User: The target is an Hpt domain-containing protein from Limnobacter: MLYDPTEALTRIDNDLELLKMLIGVYLNERETYAHRLTKAYSAADWVELGNAAHNVKGASATIGLEMVREIAETLEKTCRTAPNVPSDKDIQSFQFLYEKLMDRLKQCESAMNQWLSGH
The starting binder is a nanobody: EVQLQASGGGLVQPGGSLRLSCAASGIDFSANVMSWYRQAPGKQREVVATIAQQGGVVYQDSVEGRFTISRDMAKNTVYLQMNSLKPEDTAVYFCNALEFGGGFGKYWGQGTQVTVSS

Predicted structure:
Amino acid sequence: MLYDPTEALTRIDNDLELLKMLIGVYLNERETYAHRLTKAYSAADWVELGNAAHNVKGASATIGLEMVREIAETLEKTCRTAPNVPSDKDIQSFQFLYEKLMDRLKQCESAMNQWLSGH
Amino acid sequence: EVQLQASGGGLVQPGGSLRLSCAASGIDFSANVMSWYRQAPGKQREVVATIAQQGGVVYQDSVEGRFTISRDMAKNTVYLQMNSLKPEDTAVYFCNALEFGGGFGKYWGQGTQVTVSS
């Protein structure tokens, strides 16, 4: 999956140095994002899982990391629209999206580093 | 609307220190990326330090170890502590906010002059 920050770069007036700095921040904080998601999921705290996903969505949007942003948005919405006592089907959806998001968080480092090496 | 006011510039000797402040209003720091930029005479404006929505920081190589960006959420203020100042740090310094919370916004404060000279 490719990383293409063209639209994000346009939003910041093509300030390439700022984008590179923001990518650096993201890479440095990626383990923190993952830890918050895992903690919420392991505790079956679906409200907090939605909040953690919202946070990842925002951070990913900042640098145009669509491969992560879109899954984070879906997980956020899924958690926020579920009833207070989720069904087994709801919980299966949380698990699927959580695991997909964690996998995308793992994959994004190489995609961003590849982009950095060519810019 | 968003307003940013930078202050704390001045004239210092090489090796000296200054602390810049950027007071912000109309900003939710949890939804904003805050940065310090500088512009030396005849040069393009360049980012020197950035603090992201969750507090992660990153610096331009030339200032890392000497400059520290921080924020005070209660005072809605971003700081740049500048130590071991060099003549090449002479510039007008600007604070910047990138807002991502409801729609994209980009906001600049007025600059503050930093001059490092013997």
Where do they meet?

Advisor: The site combines the target's helical residues Thr10, Arg11, Ile12, Glu17, Leu18, Met21, Leu22, Val25, Glu29 and Thr62 with its loop residues Asp13 and Asp15. The nanobody uses its CDR loops and framework. Numbering is sequential along each chain, not an antibody scheme. All structures here are modeled, so every effect on binding is a prediction.

User: Take the starting binder as the template. Its CDR2 Thr50 grazes target Leu18, Met21 and Leu22. What does T50D do?

Advisor: Computed binding drops sharply, and the candidate has no reliable placement. Burying a charge against that hydrophobic patch is probably costly.

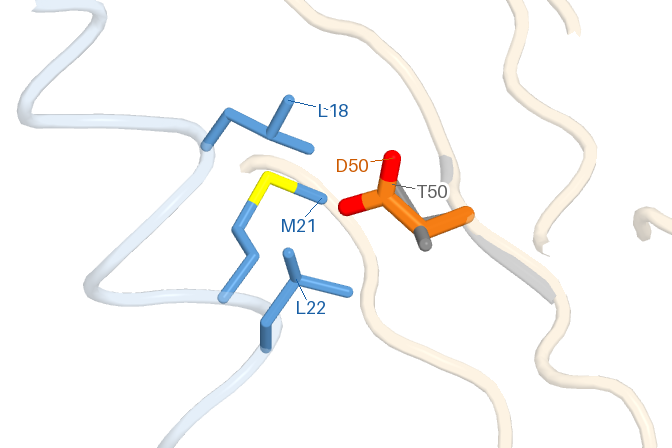
T50D overlaid on the template's pose near target Leu18, Met21 and Leu22, with the old side chain gray, the new orange and target residues blue. Only one of the repeated predictions is pictured each time, with dashes for its possible hydrogen bonds; the text goes by what most predictions agree on, which may be fewer bonds.

User: In CDR3, Phe100 rests against target Thr62. What about F100T?

Advisor: The predicted effect is neutral, so Phe100 stays. Threonine also reaches Thr62, suggesting the ring is dispensable. The binder's Lys106 switches its salt bridge from target Asp13 to Asp15.

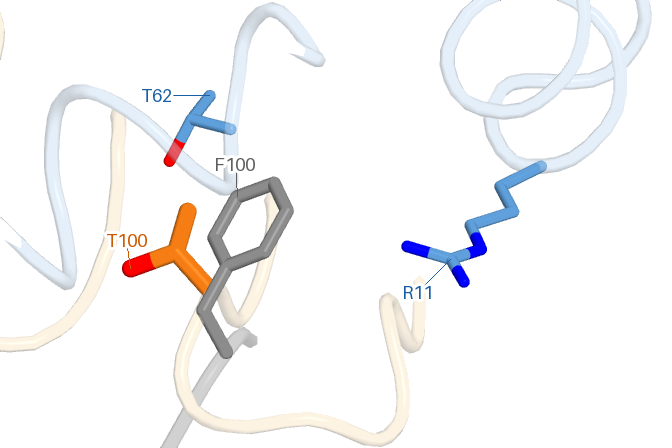
F100T with target Arg11 and Thr62.

User: The backbone of CDR2 Gly56 hydrogen-bonds to target Glu29. And G56V?

Advisor: The calculation disfavors it. Valine contacts target Val25 and Glu29, but that hydrogen bond goes, as does the binder's Gln54 packing against target Asn55. A branched, nonpolar group may fit poorly beside the carboxylate.

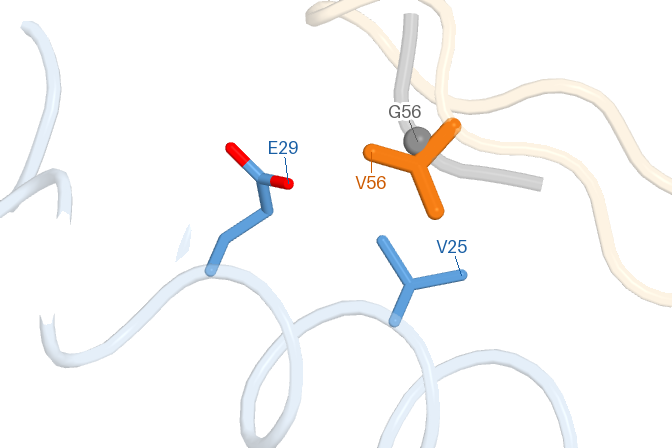
G56V with target Val25 and Glu29.

User: Suppose T50D comes with V58N. Thr50 skims the hydrophobic patch, while CDR2 Val58 lies against target Met21 and Val25.

Advisor: The predicted effect is strongly negative, with no dependable binding arrangement. T50D does that alone, so this says little about Asn58.

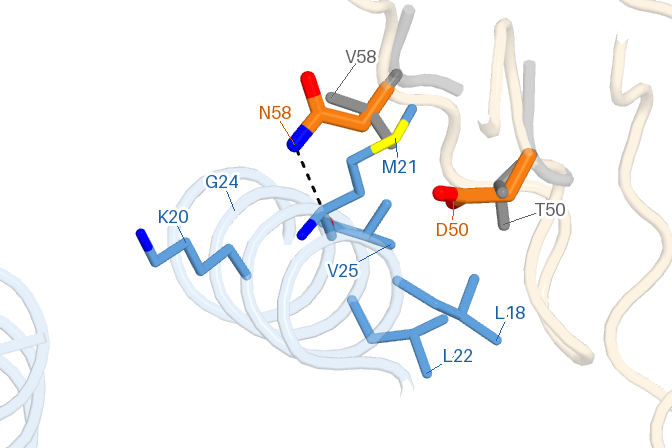
T50D and V58N with target Leu18, Met21, Leu22 and Val25.

User: CDR3 Leu98 contacts target Ile12. How does L98Y fare?

Advisor: Computed binding rises greatly, and this candidate becomes the template. Tyrosine spans target Ile12, Asp13 and Leu18 and hydrogen-bonds to Asp13. A ring tipped with a hydroxyl seems suited to this boundary between hydrophobic and acidic surface. Elsewhere, the binder's Thr50 settles against Leu18, and its Gln54 gains a hydrogen bond to the target's Asn55 backbone.

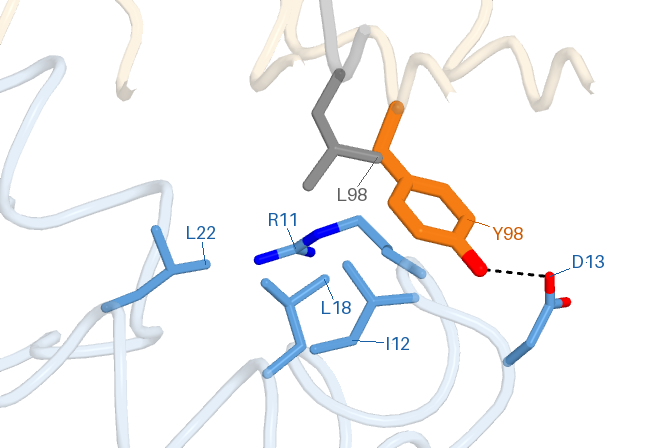
L98Y with target Ile12, Asp13 and Leu18.

User: Val33 in CDR1 sits against target Leu22. What happens with V33I?

Advisor: It is heavily disfavored by the calculation. Isoleucine adds contact with target Thr62, but the binder loses its hydrogen bonds from Tyr98 to Asp13 and from Gln54 to the Asn55 backbone. Even slight extra bulk may disturb the fit.

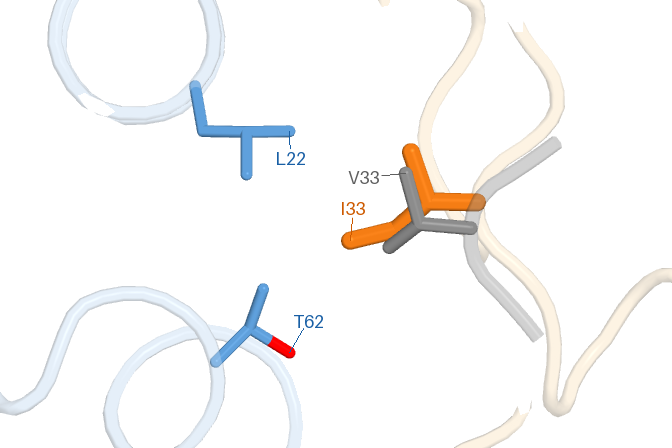
V33I with target Leu22 and Thr62.

User: CDR2 Gln54 touches target Asn55 and hydrogen-bonds to its side chain and backbone. What of Q54Y?

Advisor: Computed binding falls steeply. Tyrosine lies against target Glu29, Thr32 and Tyr33 and hydrogen-bonds to Arg36, Asn55 and, through its backbone, Glu29. However, the binder repositions, breaking its hydrogen bonds from Gln53 to target Thr62 and from Tyr98 to Asp13. Accommodating the ring probably costs more than the new contacts repay.

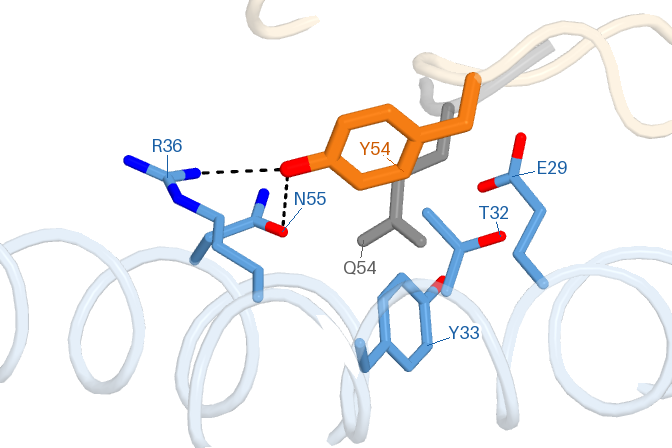
Q54Y with target Glu29, Thr32, Tyr33, Arg36 and Asn55, the old binder overlaid on the new pose.

User: CDR2 Val57 only brushes target Val25. Does V57Y change anything?

Advisor: Yes, the predicted effect is large and negative. Tyrosine merely skims target Val25 and Asn28, while the binder's Gln54 trades its hydrogen bond with the Asn55 backbone for one with target Tyr33. The ring may unsettle the loop without finding a pocket.

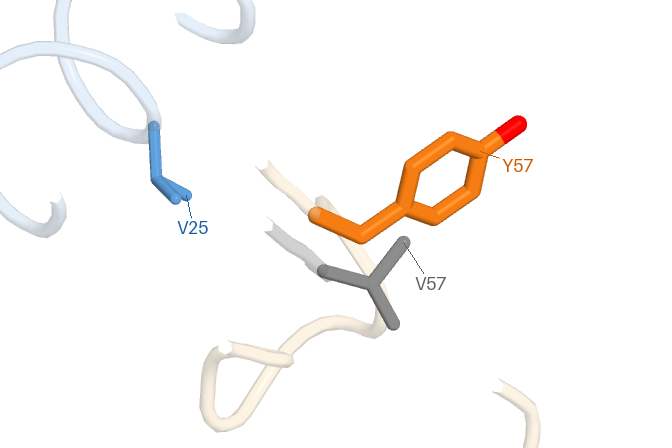
V57Y with target Val25.

User: And V57F, replacing the same light contact with Val25?

Advisor: Computed binding goes down, though less than with tyrosine. Phenylalanine also just skims target Val25 and Asn28, and the binder's Gln54 loses a hydrogen bond to Asn55. Neither ring seems to find useful packing, so Val57 stays.

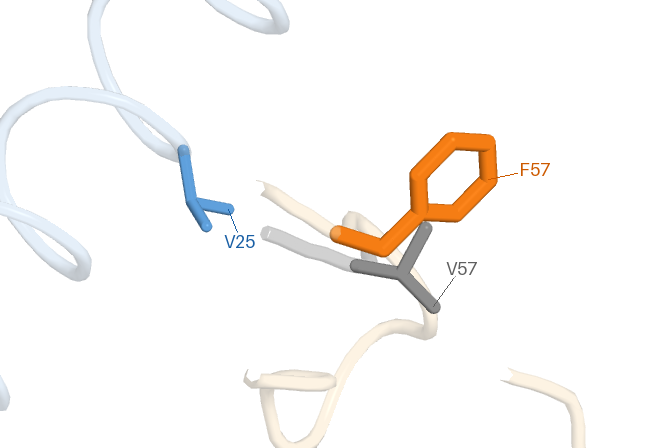
V57F with target Val25.

User: What about G56N with Y98M? The template's Gly56 now grazes target Val25 and Glu29, while Tyr98 covers Ile12 and Leu18 and bonds to Asp13.

Advisor: The calculation strongly disfavors the pair and cannot place it reliably. Methionine lacks tyrosine's ring and hydroxyl, a plausible cause, but this candidate cannot separate the substitutions.

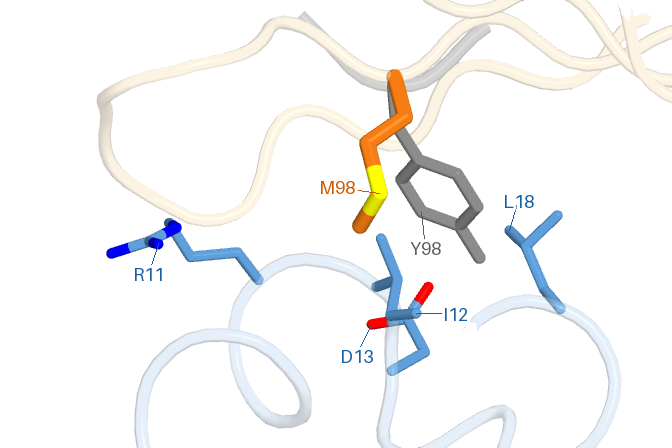
Y98M overlaid on the template's pose near target Ile12, Asp13 and Leu18.

User: Back at the binder's Val33, against target Leu22, what does V33W do?

Advisor: Computed binding is much lower. Tryptophan reaches target Leu22, Val25, Thr62 and Ile63, but the binder moves, losing Thr50's packing against Leu18 and Gln53's hydrogen bond to Thr62. As with isoleucine, space seems limited.

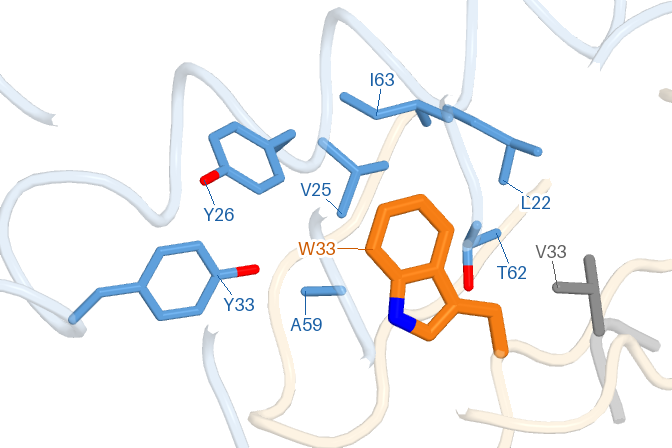
V33W with target Leu22, Val25, Thr62 and Ile63.

User: Consider Y98N with K106Y. Tyr98 spans target Ile12, Asp13 and Leu18. CDR3 Lys106 touches target Arg11, forms a salt bridge with Asp13 and hydrogen-bonds to the Thr10 backbone.

Advisor: Together they have a strongly negative predicted effect. Asn98 hardly reaches Ile12, and Tyr106 lies against Ile12 and Asp13 without the salt bridge. Losing the polar links to Asp13 probably matters, though neither substitution is isolated.

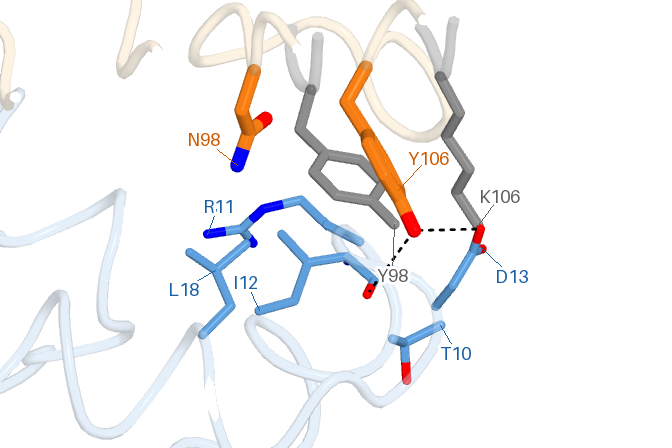
Y98N and K106Y with target Thr10, Arg11, Ile12, Asp13 and Leu18.

User: And G56N alone, where glycine brushes target Val25 and Glu29?

Advisor: Computed binding is essentially unchanged, so Gly56 stays. Asparagine contacts both and hydrogen-bonds to Glu29, perhaps offsetting the loss of the binder's Gln54 bond to the Asn55 backbone. This points toward Y98M as the likelier problem in the earlier pair.

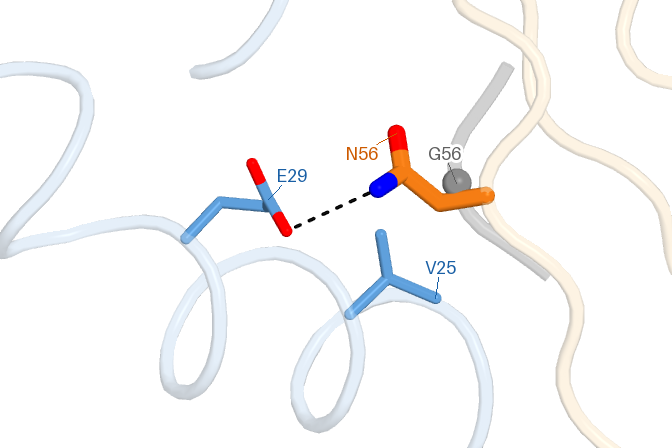
G56N with target Val25 and Glu29.

User: What if Q54S replaces the glutamine that bonds to target Asn55?

Advisor: The calculation favors it, and it joins Tyr98 in the template. Serine gives up Asn55 and hydrogen-bonds to target Glu29 instead. A short donor may reach that carboxylate without the displacement that tyrosine brings.

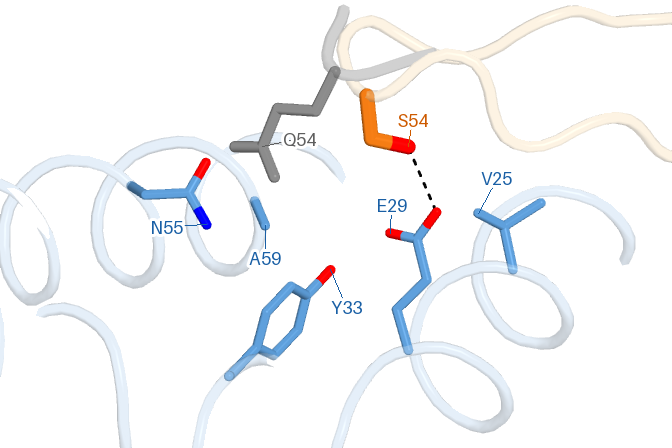
Q54S with target Glu29 and Asn55.

User: How about S54N with Y98I? Ser54 bonds to target Glu29, and Tyr98 bonds to Asp13 while covering Ile12 and Leu18.

Advisor: Computed binding goes far down. The binder reorients and both hydrogen bonds disappear. Asn54 touches Glu29 but bonds to target Tyr33, while Ile98 keeps only the hydrophobic contacts. Either lost bond could contribute.

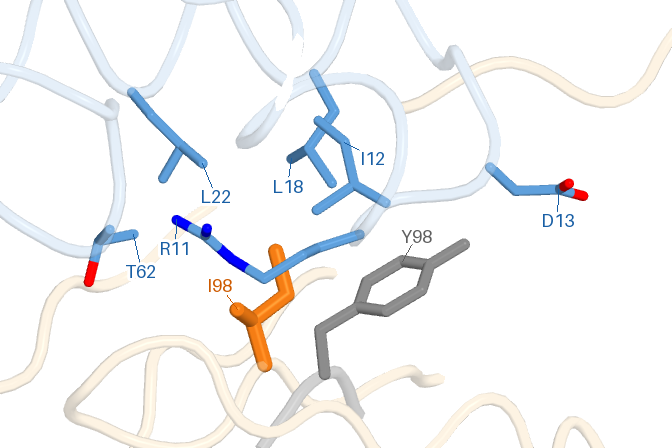
Y98I with target Ile12, Asp13 and Leu18.

User: What do A31D and V58G do together? CDR1 Ala31 has no lasting contact with the target, while Val58 lies against its Met21 and Val25.

Advisor: The predicted effect is positive, and both enter the template. Asp31 also makes no consistent contact, and Gly58 only skims the surface. Yet the binder's Thr50 gains contact with target Met21, Phe100 with Arg11, and Lys106 bonds to the Thr10 backbone. Removing valine may permit closer seating, but neither substitution can be credited alone.

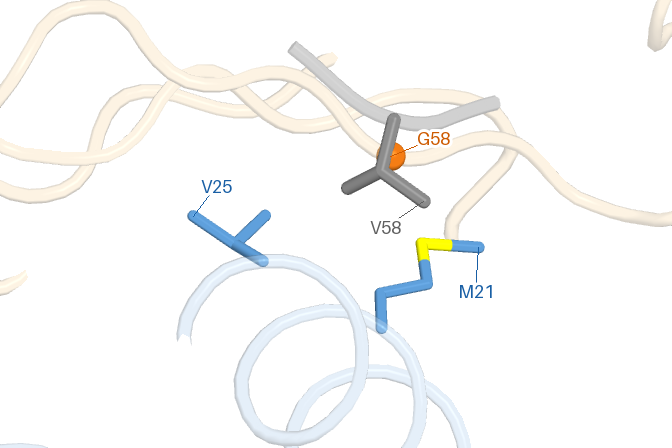
V58G with target Met21 and Val25.

User: CDR3 Phe104 leans on target Arg11. What about F104D?

Advisor: The calculation shows no real difference, so Phe104 stays. Aspartate forms no persistent contact despite its complementary charge, suggesting this position contributes little.

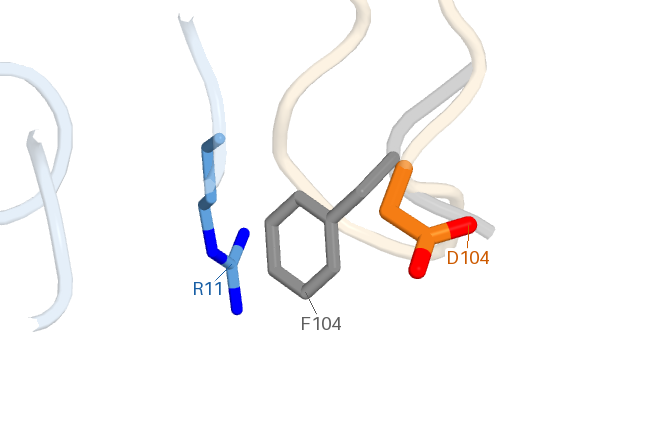
F104D with target Arg11.

User: Which design comes out best overall?

Advisor: The one carrying A31D, Q54S, V58G and L98Y, with a confidently modeled interface and much better predicted binding than the start: EVQLQASGGGLVQPGGSLRLSCAASGIDFSDNVMSWYRQAPGKQREVVATIAQSGGVGYQDSVEGRFTISRDMAKNTVYLQMNSLKPEDTAVYFCNAYEFGGGFGKYWGQGTQVTVSS

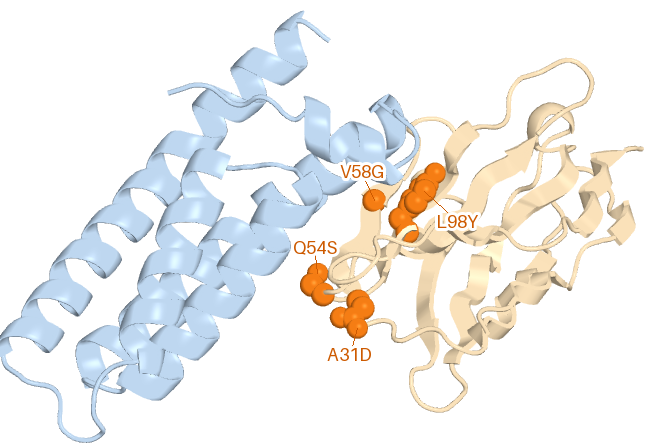
The final complex, with the target pale blue, the binder pale orange and substituted side chains as orange spheres.

User: What does this target want from a binder?

Advisor: The predictions favor a tyrosine at binder position 98, covering target Ile12 and Leu18 and bonding to Asp13, with Lys106 supplying a salt bridge beside it. They favor compact, uncharged side chains, Val33 and Thr50, over the target's Leu18, Met21 and Leu22 patch, and a short donor, Ser54, for its Glu29. Gly58 is favored together with Asp31.

The binder's Tyr37, Val47 and Gln53 also contact the target, at Asp15, the Glu17 to Met21 stretch and Thr62 respectively, but are untested. Binder positions 100 and 104 appear tolerant, and 56 accepts asparagine.

The predictions argue against aspartate at 50, extra bulk at 33, valine at 56, and the aromatic rings tried at 54 and 57. Added contacts seem to help little when they displace existing hydrogen bonds.